Student: The target is a multi-ubiquitin domain-containing protein from Microbacterium: MSSTITEKVKNRVVSVTVNRKPVDLPDKHVTGRVIKESAIAQGVAIGLDFQLSEKKGAKFHPVADTDTITVQNGDEFRAVTGEDNS

The starting antibody Fv, with its heavy (H:) and light (L:) chains each numbered sequentially, is: VH: QVHLEESGGGLVKPGGSLRLSCVASGFTFSRYIMSWIRQAPGKGLEWLSYISPNGNFISNADSMKGRFTISRDNARSSLYLQVHSLRVEDTAVYYCARNDFSDGGPGLFIAHWGQGTLVTVSS VL: QSALTQPPSASGTPGQRVTISCSGSSSNIGVLGAHWYQQLPGTAPKLLIYSNNNRASGVPDRFSGSRSGTSASLAISGLRSEDEADYYCAALDVSRITLVFGTGTKVTVL

Predicted structure:
């Protein structure tokens, strides 16, 4: 009698950074919107209208609010206004 | 079946301390922001504090300054509120609560409440 | 520090429509919207509406919610005696990173 593989795999809390501040995410599969909302709730000074991007190697790649991405511990994100890139 | 069970309330004199506990079951406790809310008799709901899943971030209402400390023990699926220097106005039912996000939607909301534990501060 | 503002009471007869307002600000309802909780006498609160207009599981469709700008509204259509309760709105305030509840509205069924 086997249990399902999904019952054996326990999703761990994934801690990422947004603007260099730690943010705990509720799942490893999250939307860009959830990343921004989680960041706001955990003290990162951003707005929901900020542009989110994920660091992949040396560069940051945009993540739209509706994009579902898979994240890992230590993944780095940046959220900035669309009008101010400094 | 999410369940939250508060304990540790009771009768205490002004100036006393209590440690309130909440044991969670039916969900993966370590994934959720958890809150404490209180309600004085005949009064409205007052949010007190929440703590992030790993405990890296704590937010407190202004009214908690220096007297209440939230903490969690993920290995025991437990949430705590340490309350010091109790005053008569701290008399209330204290609720443990699980915060949820709507997938792709606005806001942090409270999907599940415990039944509360009564703290009575009286001389 | 700031609460969301609700009327202290509202009333209606069975079958009527009752609405409850919730006034917030650009730092709370205006950003992340509002949620609503029902508290029957002697019980813990329960989630009624989340994220402005989504009904929690088991909530009848005569309950509905909406948001306009920095304010939210709860409507109870077809008022029933079991709807006599206290109702609270709530939101995350992003300027202080705090959850805030409304002042509460007691609904009386006449």
């Amino acid at each position: 009698m086997s249990s399902t593989i999904t019952e054996k795999v326990k999703n761990r809390v994934v801690s990422v950074t947004v603007n260099r501040k730690p943010v705990d995410l509720p799942d490893k599969h999250v939307t860009g919107r959830v990343i921004k909302e989680s960041a706001i709730a955990q003290g990162v000074a951003i707005g929901l209208d900020f542009q989110l991007s994920e660091k992949k190697g040396a560069k940051f790649h945009p993540v739209a609010d509706t994009d579902t991405i898979t994240v890992q511990n230590g993944d780095e994100f940046r959220a900035v206004t669309g009008e101010d890139n400094s | 079946q999410v369940h939250l069970e508060e304990s540790g309330g009771g009768l205490v004199k002004p100036g006393g301390s209590l440690r309130l506990s909440c044991v969670a079951s039916g969900f993966t406790f370590s994934r959720y922001i958890m809150s404490w809310i209180r309600q004085a008799p005949g009064k409205g709901l007052e949010w007190l504090s929440y703590i992030s899943p790993n405990g890296n971030f704590i937010s407190n209402a202004d009214s908690m300054k220096g007297r209440f400390t939230i903490s969690r023990d993920n290995a025991r699926s437990s949430l705590y509120l340490q309350v010091h220097s109790l005053r008569v106005e701290d008399t209330a039912v204290y609720y443990c609560a699980r915060n949820d996000f709507s997938d792709g939607g606005p806001g942090l909301f409270i999907a599940h409440w415990g039944q509360g534990t009564l703290v009575t501060v009286s001389s | 520090q700031s609460a969301l503002t609700q009327p202290p009471s509202a009333s209606g007869t069975p079958g009527q429509r009752v609405t409850i307002s919730c006034s917030g600000s650009s730092s709370n309802i205006g950003v992340l919207g509002a949620h609503w909780y029902q508290q029957l006498p002697g019980t813990a609160p329960k989630l009624l509406i989340y994220s402005n207009n989504n009904r929690a599981s088991g909530v009848p469709d005569r309950f509905s919610g909406s948001r306009s700008g920095t304010s939210a509204s709860l409507a109870i259509s077809g008022l029933r005696s079991e709807d006599e309760a206290d109702y609270y709105c709530a939101a995350l305030d992003v300027s202080r990173i705090t959850l805030v509840f409304g002042t509460g509205t007691k609904v009386t069924v006449l």

Tutor: All structures and binding outcomes here are computed predictions, not measurements.

Student: What's the binding outcome of H:R31Q, H:F57Q and H:G105Y together?

Tutor: A large predicted reduction. In the parent sequence, H:Phe57 in CDR-H2 rests against the target's Gln42 and Gly43, while H:Arg31 and H:Gly105 only graze the surface. The mutant has no reliable pose, and the three mutations' effects cannot be separated.

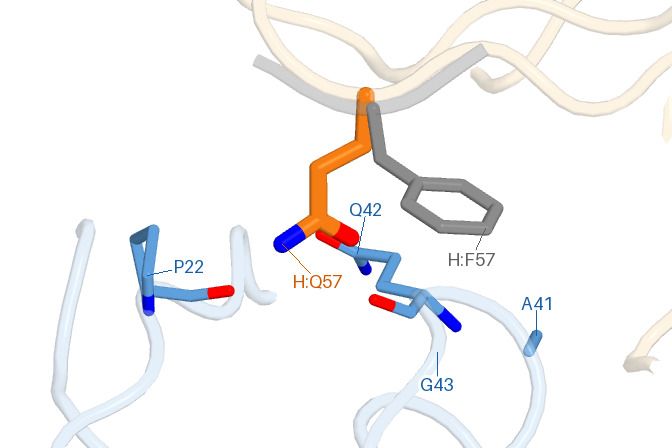
H:F57Q, overlaid on the parent's pose, near target Pro22, Ala41, Gln42 and Gly43, with the old side chain gray, the new orange and target residues blue. Only one of the repeated predictions is pictured each time, with dashes for its possible hydrogen bonds; the text goes by what most predictions agree on, which may be fewer bonds.

Student: Is H:T28D with H:N54S a help, a hindrance or neither?

Tutor: A predicted help, so this becomes the parent sequence. H:Ser54 gives up the asparagine's packing but keeps both backbone and side-chain hydrogen bonds to the target's Asp24. H:Asp28 makes no lasting contact, and H:Phe101 gains packing on target Pro26. Serine may suit the acidic Asp24 as a compact donor, though neither mutation is tested alone.

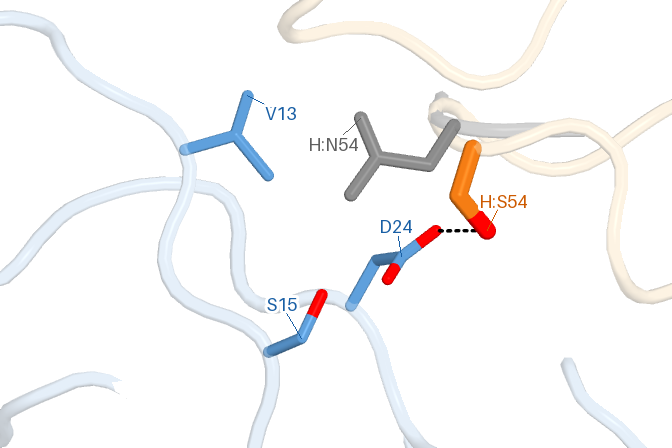
H:N54S beside target Val13, Ser15 and Asp24.

Student: Any binding penalty from H:S54G with L:I97G?

Tutor: Yes, a heavy predicted penalty, with no dependable pose. Glycine removes both the hydroxyl that bonds to the target's Asp24 and the CDR-L3 side chain lying against its Ile40 and Ala41. Either loss could be responsible.

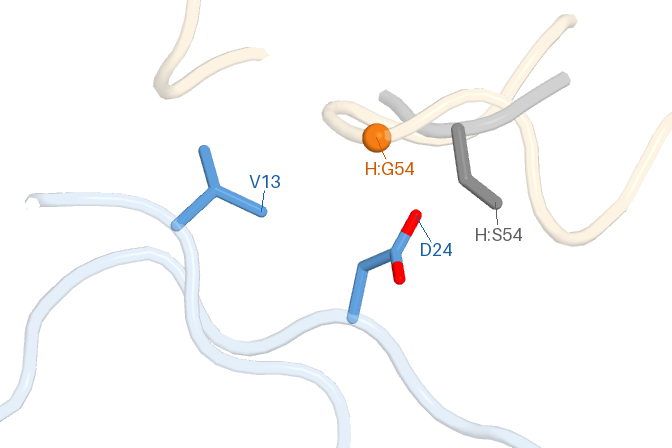
H:S54G beside target Val13 and Asp24.

Student: Briefly, what is the expected effect of H:F57L?

Tutor: It is expected to diminish binding sharply, and the complex cannot be placed with confidence. Leucine is still hydrophobic, so I infer that the target's Gln42 and Gly43 need more than that. A flat ring can cover the backbone exposed at a glycine in a way a branched chain cannot.

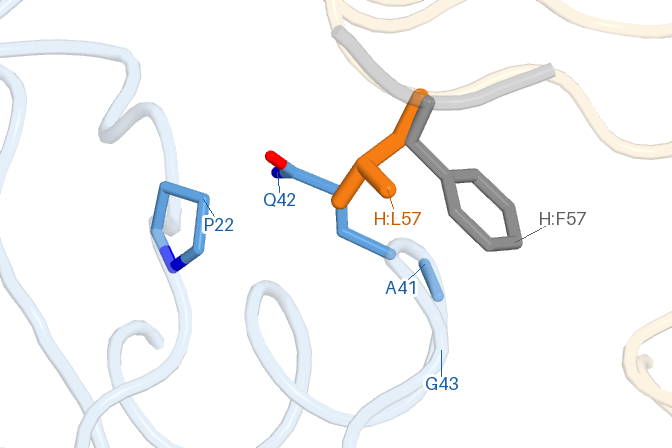
H:F57L near target Pro22, Ala41, Gln42 and Gly43.

Student: Does H:I33S leave affinity intact?

Tutor: No, predicted affinity drops steeply, and no trustworthy pose emerges. H:Ile33 in CDR-H1 only brushes the target's Ala41 and Gln42, too little to explain this. It may instead support the neighbouring binder loops, which a small polar serine would do poorly.

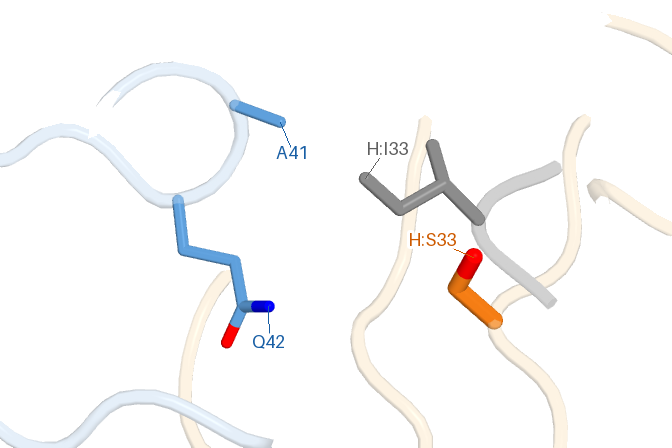
H:I33S beside target Ala41 and Gln42.

Student: Would you expect H:D103P to loosen the binder's hold?

Tutor: No, it is predicted to tighten it, and the mutation is kept. Both residues lightly touch the target's Thr31 and Val34, and H:Phe101 loses its packing on target Pro26, so contacts don't account for the gain. Proline may stiffen CDR-H3, or removing a negative charge may help near the target's Glu37.

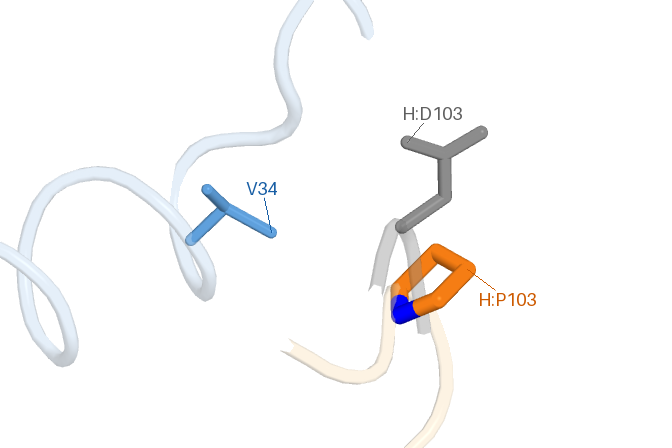
H:D103P beside target Val34.

Student: How does binding come out with H:P53D?

Tutor: With a large predicted reduction. H:Pro53 sits against the target's Asp24, whereas the aspartate finds no stable partner, plausibly because the two acids repel. The pose shifts: L:Ile97 reaches target Gly43, but H:Arg31 loses target Pro26 and its salt bridge to Asp27, and H:Ser52 leaves target Gln42.

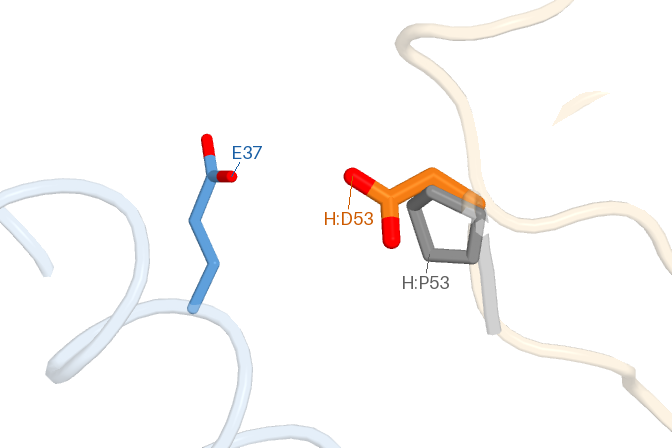
H:P53D with target Glu37, the parent binder overlaid on the new pose.

Student: And your verdict on H:P53N: help, hindrance or neither?

Tutor: Neither, by the prediction, so proline stays. Asparagine packs against the target's Val13 and Asp24, and hydrogen-bonds to Asp24 and the backbone of Leu25. Those bonds may just offset the loss of proline's rigidity. Since asparagine is close to aspartate in size, charge looks like the problem with H:P53D.

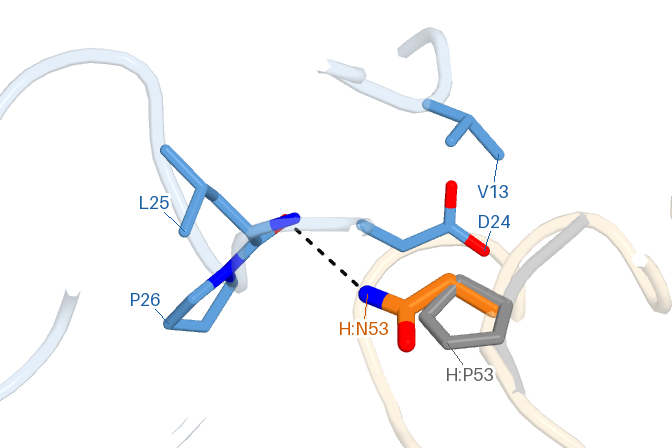
H:P53N among target Val13, Asp24, Leu25 and Pro26.

Student: Is there a penalty for H:I33F with L:L32F?

Tutor: Yes, a predicted penalty, despite added contacts. H:Phe33 now presses on the target's Gln42, and L:Phe32 in CDR-L1 extends from target Leu48 to Glu37 and Ile40. H:Leu108 gains target Ala41, but H:Arg31 comes off target Pro26. The rings may crowd the fit, though I cannot say which matters.

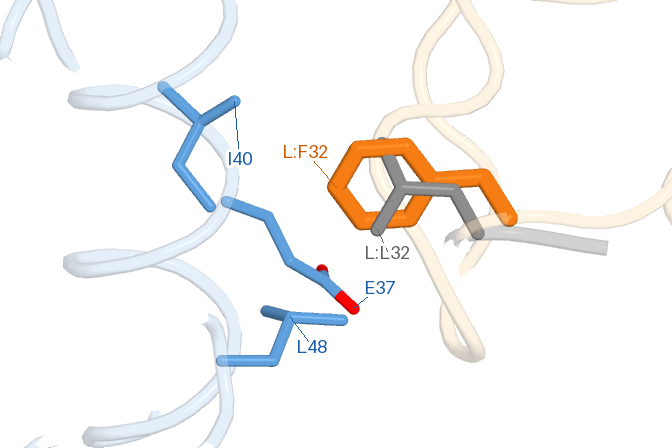
L:L32F beside target Glu37, Ile40 and Leu48.

Student: What effect do you expect from H:I33F and L:L32F plus H:S52T?

Tutor: They are expected to diminish binding too. The rings make the same contacts, and H:Thr52 lies against the target's Gln42 as serine does. H:Arg31 trades packing on target Pro26 for a backbone hydrogen bond, H:Asn56 bonds to target Asp24, and H:Phe101 loses target Glu37. Threonine does not rescue the pair.

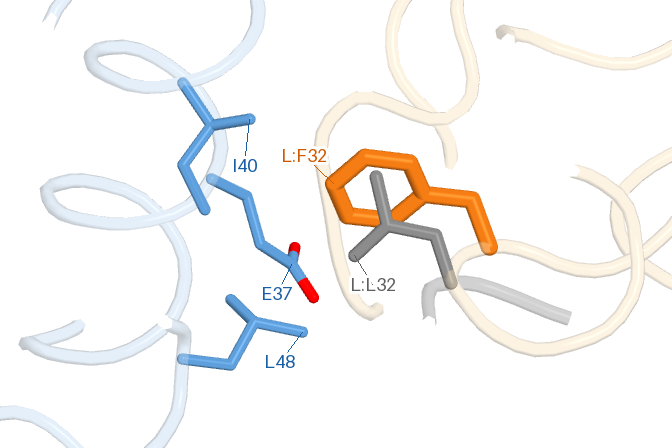
L:L32F in the triple mutant, with target Glu37, Ile40 and Leu48.

Student: Does affinity survive H:F57Y, H:S102P and L:I97G?

Tutor: No, predicted affinity falls a long way. Tyrosine keeps the packing on the target's Gln42 and Gly43, and H:Pro102 still skims target Val34, though no longer Glu37. The clearest loss is L:Ile97's contact with target Ala41. Both mutants containing L:I97G fare badly, which makes it a suspect, but it never appears alone.

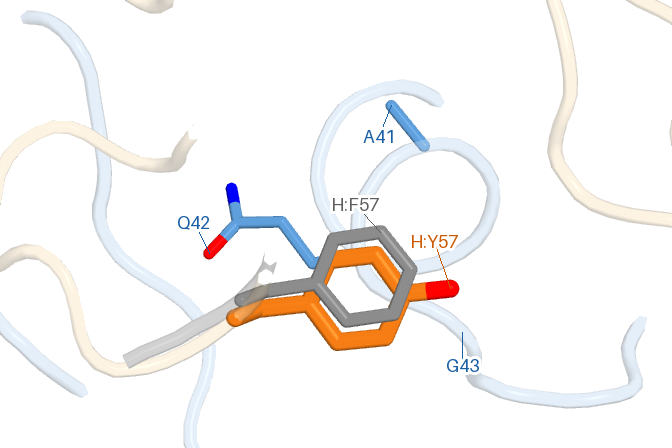
H:F57Y beside target Ala41, Gln42 and Gly43.

Student: Would H:L108F, L:L92F and L:I97P loosen the hold?

Tutor: No, the predicted hold is about unchanged, and the parent sequence stays. All three new residues pack against the target's Ala41, and L:Phe92 also reaches its Ile40. Proline preserves the nonpolar contact that glycine loses. This helical patch seems to accept different hydrophobic shapes without rewarding extra bulk.

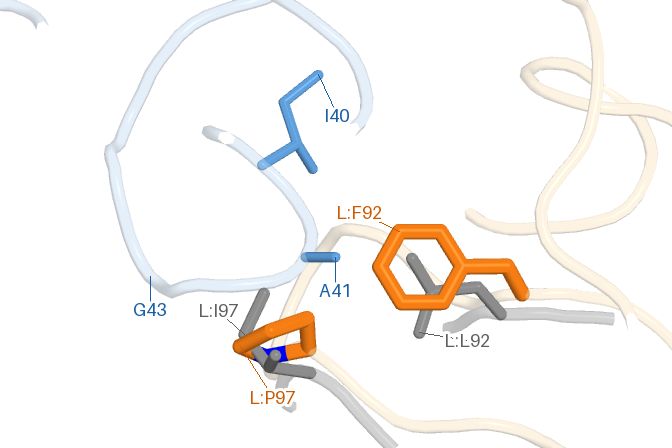
L:I97P and L:L92F near target Ile40, Ala41 and Gly43.

Student: What's the outcome of H:G104L?

Tutor: A predicted improvement, which is carried forward. Glycine has no consistent contact, while leucine reaches from CDR-H3 to brush the target's Thr31, Arg33, Asp65 and Thr66. H:Asp28 also gains packing on target Arg12, and L:Leu32 on target Glu37. Leucine may cover unused surface and settle the loop.

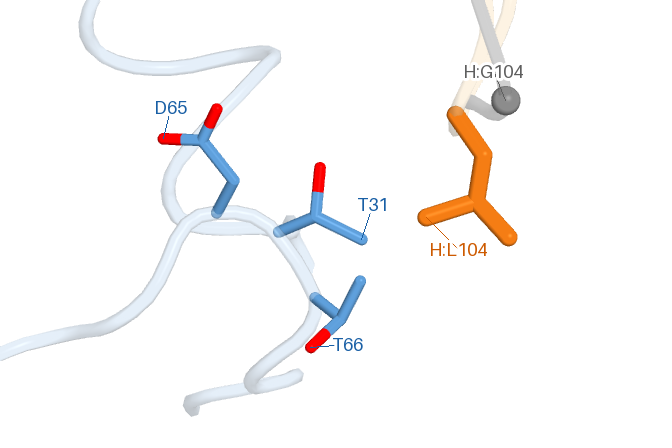
H:G104L near target Thr31, Asp65 and Thr66.

Student: Does H:R31L help, hinder or do neither?

Tutor: It hinders, in the prediction. Arginine forms a salt bridge with the target's Asp27, whereas leucine merely grazes its Arg12 and Pro26. H:Asp28 also loses its packing and salt bridge with target Arg12, and L:Leu32 leaves target Glu37. The positive charge probably helps hold CDR-H1 against this target loop.

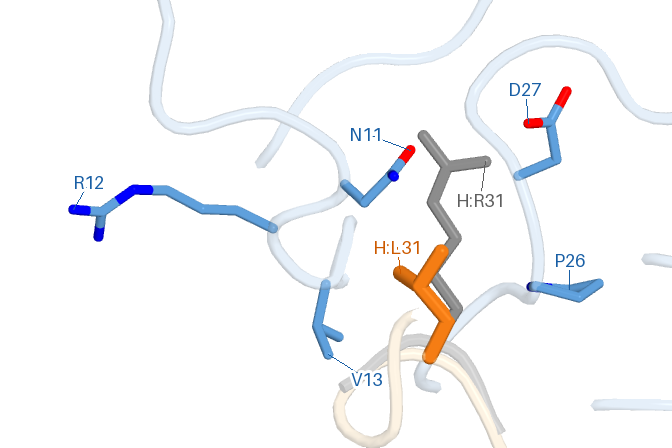
H:R31L among target Asn11, Arg12, Val13, Pro26 and Asp27.

Student: Any penalty from H:D28T, L:L92I and L:L99H?

Tutor: None; the prediction shows a bonus, making this the parent sequence. Restoring H:Thr28 gives up the salt bridge to the target's Arg12, L:Ile92 loses leucine's contact with target Ala41, and position L:99 has no regular contact either way. H:Arg31 gains packing on target Val14, but the contacts don't really explain the benefit or single out a mutation.

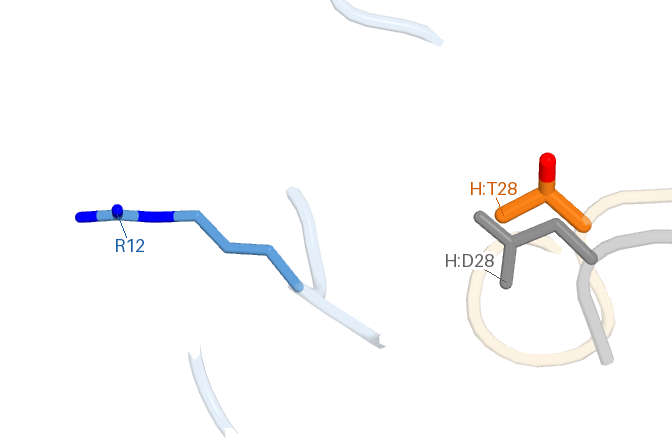
H:D28T near target Arg12.

Student: In short, what should I expect from H:S52T, H:S54N and L:I97T?

Tutor: They are expected to diminish binding greatly. H:Thr52 keeps the target's Gln42 but loses serine's hydrogen bond to its Asp24, and H:Asn54 loses both bonds to that aspartate and the packing on target Val13. L:Thr97 still meets target Ala41. The pose shifts, moving H:Arg31 from target Val14, Pro26 and Asp27 to Asn11. The lost Asp24 bonds are a likely cause, although asparagine makes its pair in the starting design, so context matters.

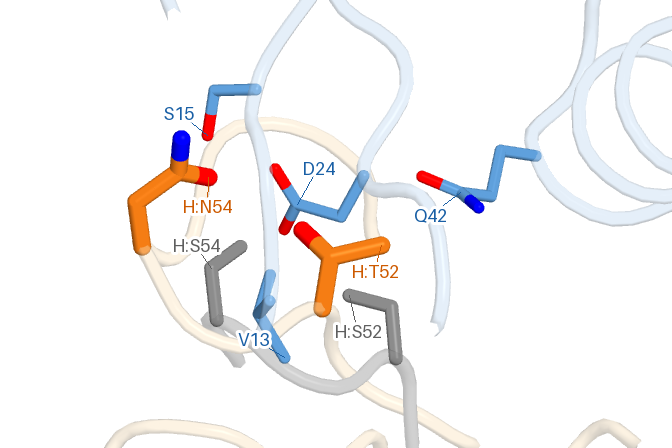
H:S54N and H:S52T near target Val13, Ser15, Asp24 and Gln42.

Student: Which design is best overall?

Tutor: The one carrying H:N54S, H:D103P, H:G104L, L:L92I and L:L99H. It is predicted to bind far better than the start, with a confidently modelled interface: VH: QVHLEESGGGLVKPGGSLRLSCVASGFTFSRYIMSWIRQAPGKGLEWLSYISPSGNFISNADSMKGRFTISRDNARSSLYLQVHSLRVEDTAVYYCARNDFSPLGPGLFIAHWGQGTLVTVSS VL: QSALTQPPSASGTPGQRVTISCSGSSSNIGVLGAHWYQQLPGTAPKLLIYSNNNRASGVPDRFSGSRSGTSASLAISGLRSEDEADYYCAAIDVSRITHVFGTGTKVTVL

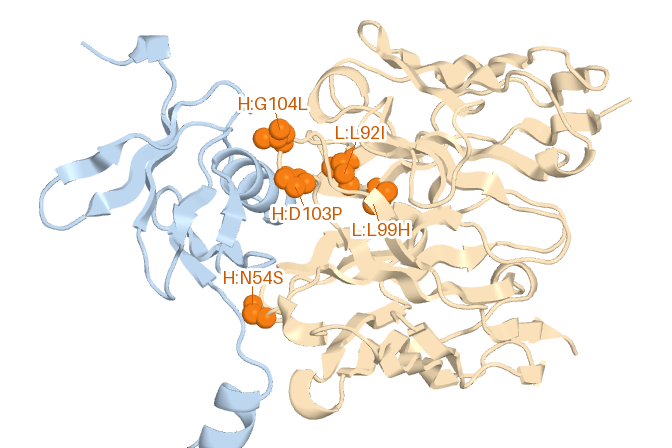
The final complex, with the target pale blue, the binder pale orange and side chains that differ from the start as orange spheres.

Student: What does this target want from a binder?

Tutor: The predictions favor small hydrogen-bond donors around the target's Asp24, supplied by H:Ser52 and H:Ser54, with proline or neutral asparagine between them. They favor a positive H:Arg31 opposite target Asp27, and the ring of H:Phe57 over target Gln42 and Gly43.

Along the target's helix, H:Phe101 covers Val34, Glu37 and Ser38, H:Tyr50 bonds to the backbone of Ala41, and the nonpolar L:Val94 and L:Ile97 meet Ile40 and Ala41. L:Val31 and L:Leu32 cover target Leu48. In CDR-H3, the preference is for H:Pro103, whose backbone bonds to target Thr31, and H:Leu104, which rests on target Thr66.

The predictions argue against an acid at H:53, serine at H:33, and leucine at H:31 or H:57. With less certainty, because they come in combinations, they also disfavor glycine at L:97 and paired phenylalanines at H:33 and L:32. Extra contacts alone do not guarantee better predicted binding.